Interviewer: A tyrosine stands out on a strand near the end of our target, a cupin domain-containing protein.

The target reads: MATGFSIVDPEEIPKEQFDTCETMVRKLTEPLGAIELRVNQVLVDPGEVTTPHTHEGQEEVFVAMTDGQISIDGEVHDVPEGGVVRVHPDTVRNLCNHTGDTHVWFAFGAPPVGSVDDFGAYVLSDEEA

The starting 63-residue minibinder reads: HRLIIRHPNAPFSDEMKEVFRELARLFREGKGSSLERKLELIQEFKDLAKKNGVPIEVELEEV

The predicted pose of the binder on its target:
């Protein structure tokens, strides 16, 4: 028997640190009981970057709840509040914050491949643009 | 250089997280960090993955 909906206040969900960086995330998928989507709230404090990475077949959409910054293939893009970013699984992406205010994003992924995390690869480059 | 690390749905141990975070920092420093030091940490990361039973694939490319 399935419920028709759920409502979650992200403020009631503990923040966790990503495995590979200091940036905090609230993992909302399980609290929501989501079955076809992965849902995260990401809080990027000034000076932080998330680890550049790809996914294994999962398309990802980011919604900027504040002004935000996202790096795509090593190029930083400013995304004004309310902006929406779609990223192909194979595209190297990370969130970053070169401003003085915390950036807040919601990140959605589909399909929900894998049993824990849907990562393709971490991609670290020492070649600056 | 570009370092590519794939890990099929296995979480990093705390030891691996520490080394990975230092690797990430060195790569963000670009050419300011020696390649020799990067290679040392890459090898340490691989050794830790083996020690902890975490399957990973690691590739270092020259770009």
């Amino acid at each position: 028997m399935a419920t028709g909906f759920s409502i979650v206040d992200p403020e009631e969900i503990p923040k966790e640190q990503f495995d590979t960086c200091e940036t905090m995330v609230r993992k909302l998928t399980e609290p929501l009981g989501a079955i076809e989507l992965r849902v995260n709230q990401v809080l990027v404090d000034p000076g932080e970057v998330t680890t550049p990475h790809t996914h294994e077949g999962q398309e990802e959409v980011f919604v900027a709840m504040t002004d935000g910054q996202i790096s795509i293939d090593g190029e930083v893009h400013d995304v004004p509040e309310g902006g929406v970013v779609r990223v192909h699984p194979d595209t190297v992406r990370n969130l970053c914050n070169h401003t003085g205010d915390t950036h807040v994003w919601f990140a959605f992924g589909a399909p929900p491949v894998g049993s824990v995390d849907d990562f393709g690869a971490y991609v670290l480059s020492d070649e600056e643009a | 250089h570009r370092l590519i690390i794939r890990h099929p749905n296995a979480p990093f141990s705390d030891e691996m997280k520490e080394v990975f975070r230092e690797l990430a920092r060195l790569f963000r420093e670009g050419k300011g960090s020696s390649l020799e030091r990067k290679l040392e940490l890459i090898q340490e990361f691989k050794d830790l993955a083996k020690k902890n039973g975490v399957p990973i694939e690691v590739e270092l490319e020259e770009v």

How do they meet?

Designer: The binder's first strand pairs with the target strand carrying that tyrosine, Tyr122, and its first helix lies alongside. All structures and binding effects here are computed, not measured, and may be mistaken.

Interviewer: Would a variant with I5D, H7D, R21W and R28K outbind the start?

Designer: Probably not; it is predicted to fall far short, with no reliable pose. Binder Ile5 and His7 originally meet target Tyr122, Arg21 hydrogen-bonds to target Gln17 and Phe18, and Arg28 touches target Val49. Any of these could be disrupted.

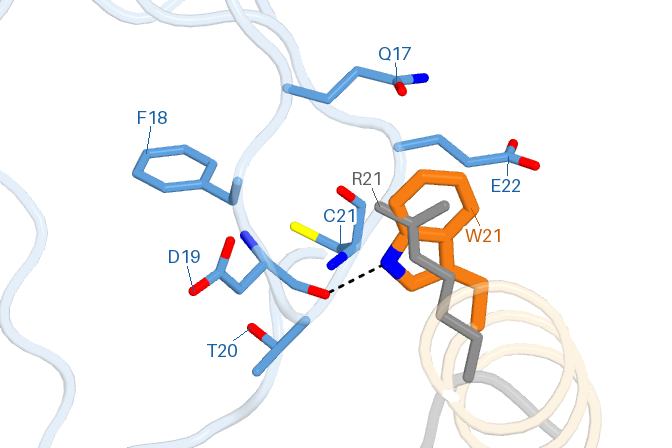
R21W beside target Gln17 through Glu22, with the old side chain gray, the new orange and target residues blue. In every panel, a dashed line is a polar contact in that particular model; the discussion ignores those that don't recur across predictions.

Interviewer: Rank R2M, F20Y and K31L against the running best.

Designer: The running best is predicted to be far stronger, and the variant's placement is uncertain. Binder Phe20 nestles against target Thr20, Thr51 and Tyr122, where a hydroxyl might fit poorly. Replacing binder Arg2, beside target Val123, could also matter.

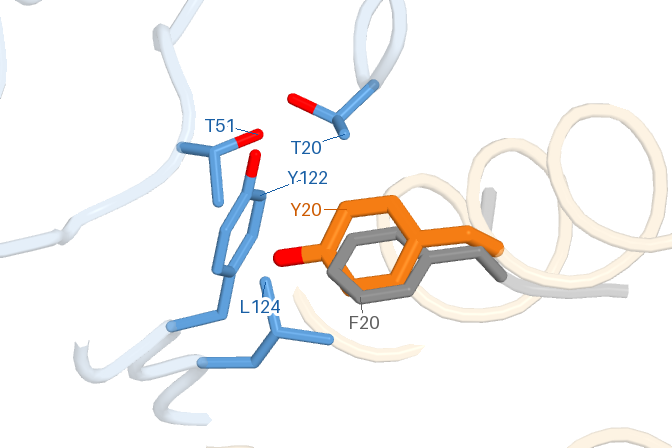
F20Y among target Thr20, Thr51, Tyr122 and Leu124.

Interviewer: Do H1M, G32R and P55K cost affinity?

Designer: No, predicted affinity rises, and all three carry forward. Binder Met1 keeps the backbone bonds to target Asp126 and Glu127, while the other two make no lasting contact. Binder Arg2 gains target Ser125 and binder Pro8 gains target Phe119, but the cause is unclear.

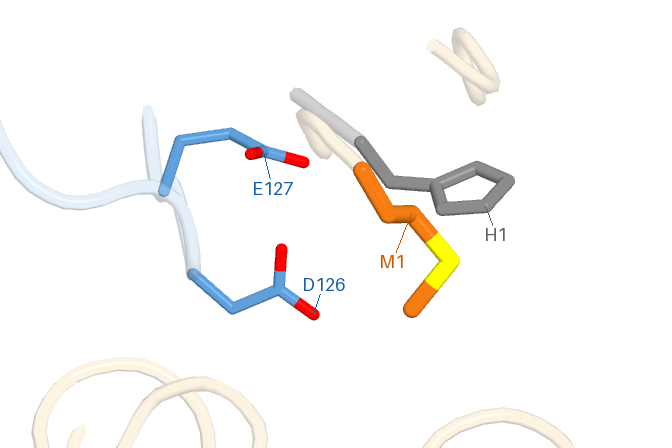
H1M beside target Asp126 and Glu127.

Interviewer: Are L23H, R28A and G30K harmful or helpful?

Designer: Very harmful, the predictions suggest. Shortening binder Arg28 gives up target Val49, and His23 loses leucine's light touch on target Leu124. Binder Lys30 reaches target Asp126 and Glu128, apparently without making up for those helix contacts.

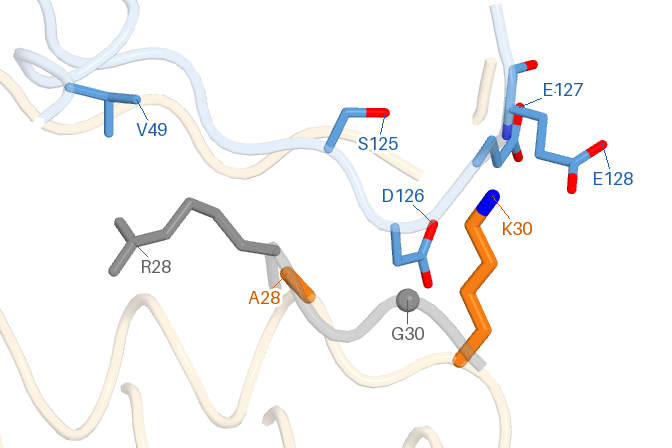
G30K and R28A near target Val49, Asp126 and Glu128.

Interviewer: If built, would L3D with K17V beat the running best?

Designer: Probably not; expected binding is far weaker, with no dependable pose. Aspartate puts charge where binder Leu3 covers hydrophobic target Leu124, and valine cannot reproduce binder Lys17's salt bridge to target Asp19. Either could be costly.

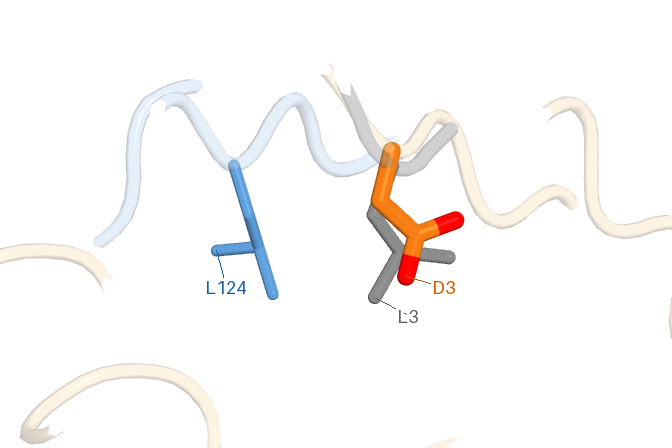
L3D beside target Leu124.

Interviewer: Which binds more strongly, the running best or a variant with M1Y, P8L and V63L?

Designer: The running best, by prediction. Binder Tyr1 loses the backbone bond to target Glu127, and Leu8 lacks proline's contact with target Phe119. Binder Leu63 still touches target Glu127, but binder Lys31's salt bridge there disappears.

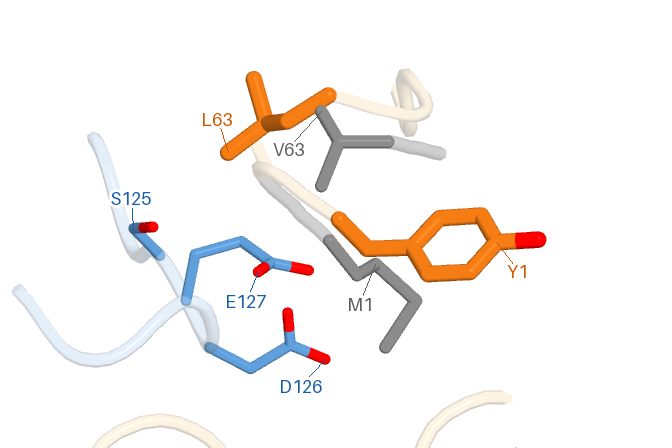
M1Y and V63L near target Ser125, Asp126 and Glu127.

Interviewer: Does M1T with R21V lose affinity?

Designer: Yes, predicted affinity drops. Binder Thr1 preserves the backbone bonds, whereas Val21 loses arginine's hydrogen bonds to target Gln17, Phe18 and Asp19. That points toward the helix mutation, without isolating it.

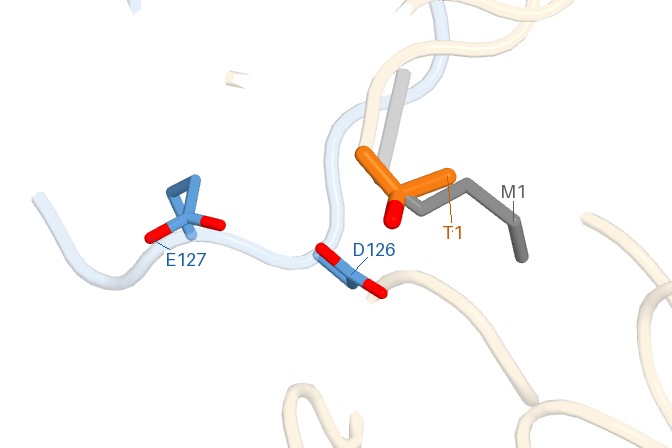
M1T beside target Asp126 and Glu127.

Interviewer: Do K17R and F20P help or harm?

Designer: They greatly harm modelled binding. Binder Arg17 touches target Asp19 without the salt bridge, and Pro20 loses phenylalanine's contacts with target Thr51, Tyr122 and Leu124. Lacking a backbone hydrogen-bond donor, proline may also distort the helix.

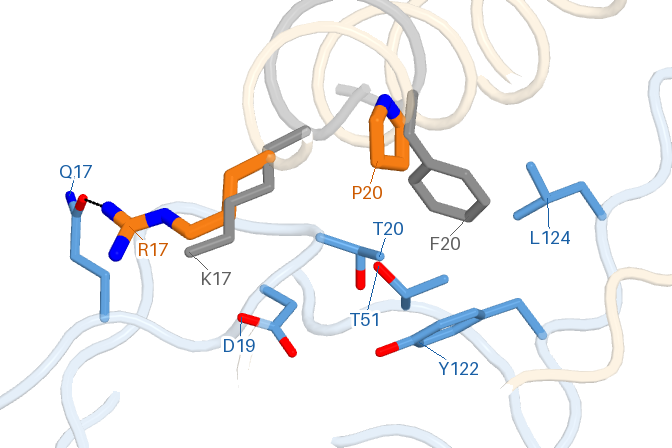
F20P and K17R near target Asp19, Thr20, Thr51 and Tyr122.

Interviewer: Would H7L with F12I outbind the running best?

Designer: Most likely, yes, by prediction, so both loop mutations stay. Binder Leu7 trades histidine's backbone bond with target Gly120 for contact with target Tyr122, whose ring plausibly suits a nonpolar neighbour. Binder residue 12 shifts from target Thr20 and Tyr122 to Asp19, and binder Arg6 gains a salt bridge to target Glu56.

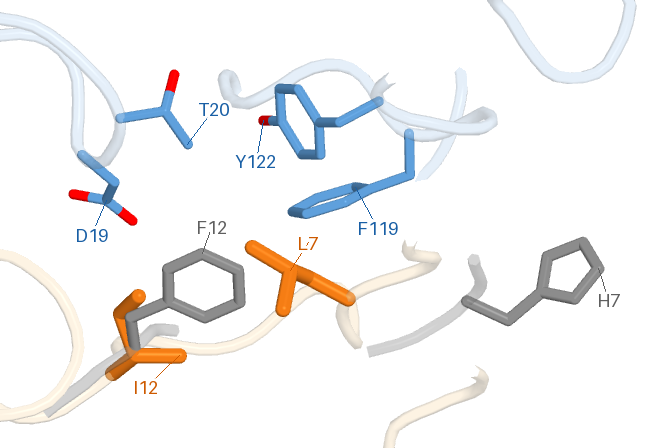
H7L and F12I near target Asp19, Thr20, Phe119 and Tyr122, with the old binder overlaid on the new pose.

Interviewer: How does a step with I5L, L23R and R28W rank?

Designer: Far below the running best in predicted binding, with no trustworthy placement. Arginine brings charge where binder Leu23 grazes target Leu124, and tryptophan may crowd target Val49. The strand mutation's share is unknown.

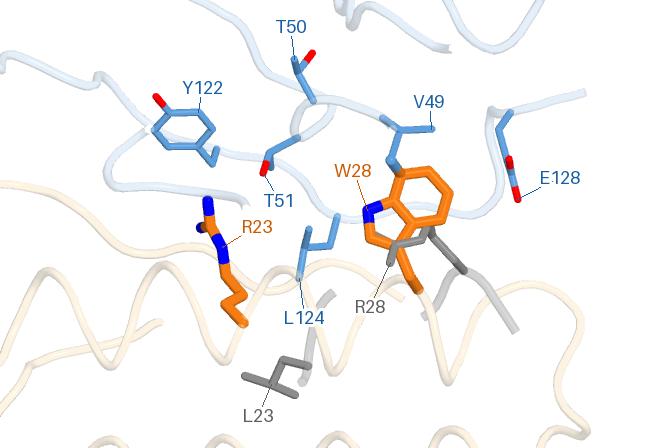
R28W and L23R near target Val49, Thr51, Tyr122 and Leu124.

Interviewer: Is affinity lost with L3Q, P8I, L23R and F27R?

Designer: Yes, the predicted loss is large and the pose unresolved. Binder Leu3, Leu23 and Phe27 surround target Leu124, so making them all polar probably dismantles its hydrophobic cover. Binder Pro8 only brushes target Phe119 beforehand.

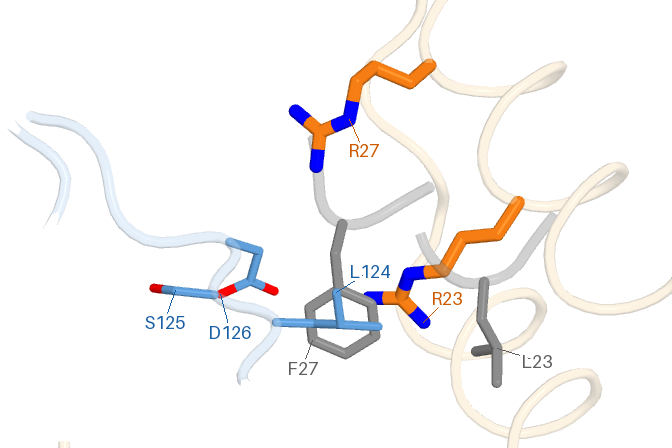
F27R and L23R near target Leu124, Ser125 and Asp126, with the variant overlaid on the earlier pose.

Interviewer: Are N9G, A10P, S13T and E18K harmful or helpful?

Designer: Helpful, according to the predictions, and all are kept. The contacts don't explain it: binder Asn9's interactions with target Ser115 and Phe119 vanish, and none of the new residues steadily engages the target. Glycine and proline might favor a useful loop shape.

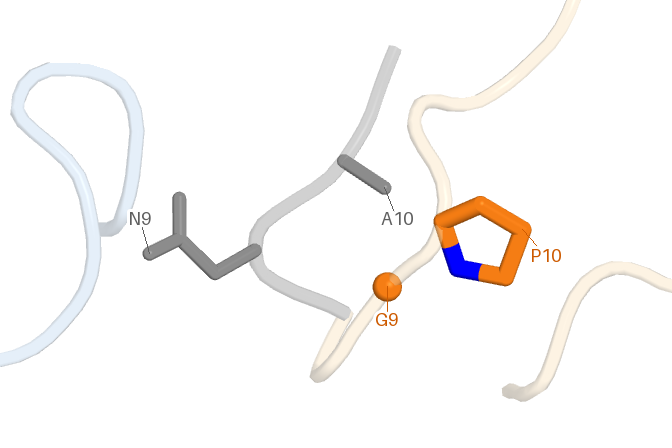
N9G and A10P, with the old binder overlaid on the new pose and no target residue close enough to draw.

Interviewer: Would R2H with V63A beat the running best?

Designer: Probably not; they are predicted to be about even, so neither mutation is kept. Binder His2 swaps arginine's contact with target Val123 for a hydrogen bond to target Ser125, while Ala63 still meets target Glu127.

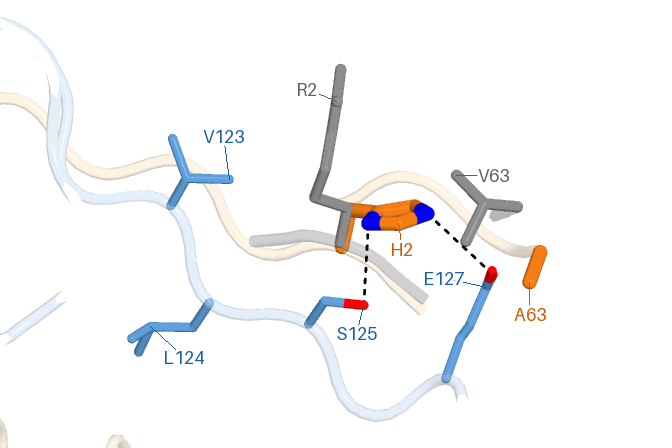
R2H and V63A near target Val123, Ser125 and Glu127.

Interviewer: Rank L3A, I5L and F27Y against the running best.

Designer: The running best is expected to bind more strongly. Binder Ala3 keeps its backbone pairing with target Leu124 but loses the side-chain contact, which binder Leu5 and Leu23 now make. Binder Tyr27 retains phenylalanine's partners, while Met1's backbone pairing with target Asp126 is lost.

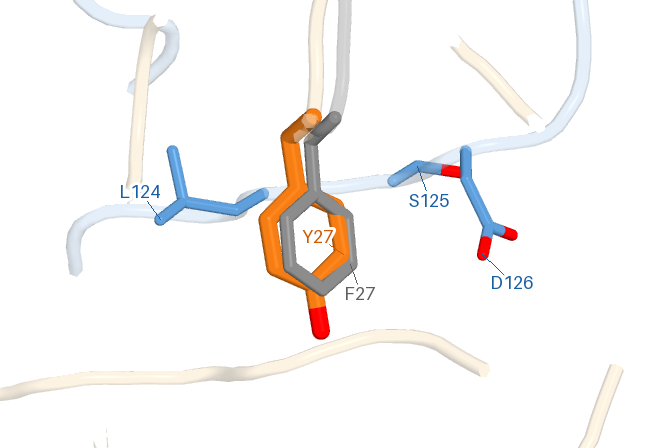
F27Y beside target Leu124, Ser125 and Asp126.

Interviewer: Does L3Q with I4M lose affinity?

Designer: Yes, a great deal, as modelled. Binder Met4 gains contact with target Val123, but binder Gln3 and Ala24 no longer press against target Leu124. Gln3's backbone pairing survives, suggesting that pairing alone is insufficient.

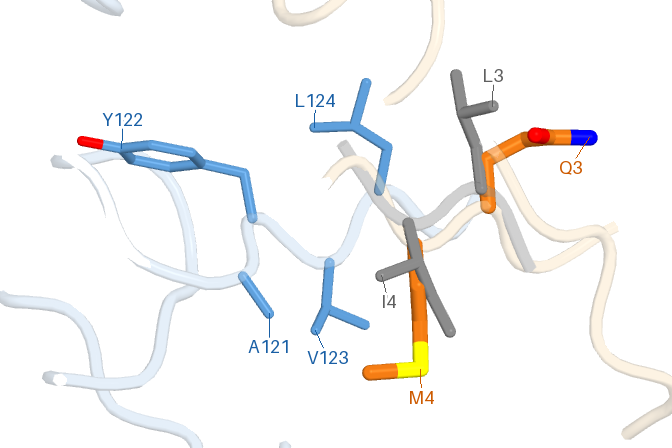
L3Q and I4M along target Ala121 through Leu124.

Interviewer: Do M1Y, R37Y and V63L help or harm?

Designer: They harm predicted binding. Both binder ends keep their contacts, and Tyr37, on the second helix, makes no steady one. Binder Lys31 loses contact with target Asp126, which is only a thin explanation.

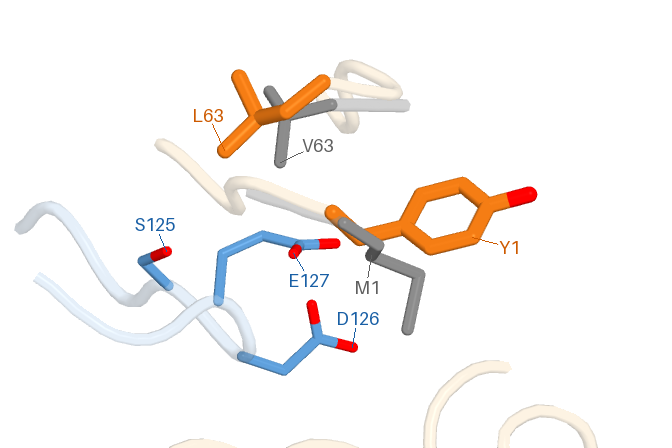
M1Y and V63L beside target Ser125, Asp126 and Glu127.

Interviewer: Which design comes out best overall?

Designer: The one carrying H1M, H7L, N9G, A10P, F12I, S13T, E18K, G32R and P55K. It is predicted to bind far better than the start, with a confidently modelled interface.

It reads: MRLIIRLPGPPITDEMKKVFRELARLFREGKRSSLERKLELIQEFKDLAKKNGVKIEVELEEV

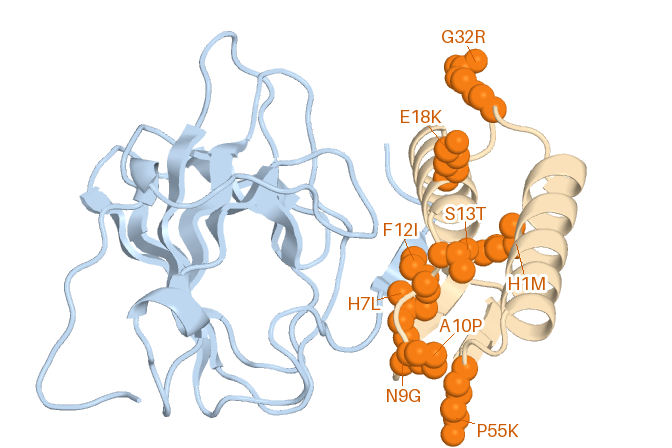
The final complex, with the target pale blue, the binder pale orange and side chains differing from the start as orange spheres.

Interviewer: What does this target want from a binder?

Designer: Mutations come in groups here, so individual preferences are inferences. The predictions favor backbone pairing from binder positions 1, 3 and 5 to target Asp126, Leu124 and Tyr122. They also favor hydrophobic cover: binder Leu3, Ala24 and Phe27 around target Leu124, and binder Leu7 and Phe20 against target Tyr122.

Around that core, they favor long, basic side chains. Binder Arg6, Lys17, Lys31 and Lys38 pair with target Glu56, Asp19, Glu127 and Asp126, respectively. Binder Arg21 hydrogen-bonds to the target loop around Phe18, and binder Arg28 rests against target Val49.

On the binder, they argue against small or polar residues at 3, polar ones at 23, replacing Phe20, shortening Arg21 or Arg28, and combining Tyr1 with Leu63.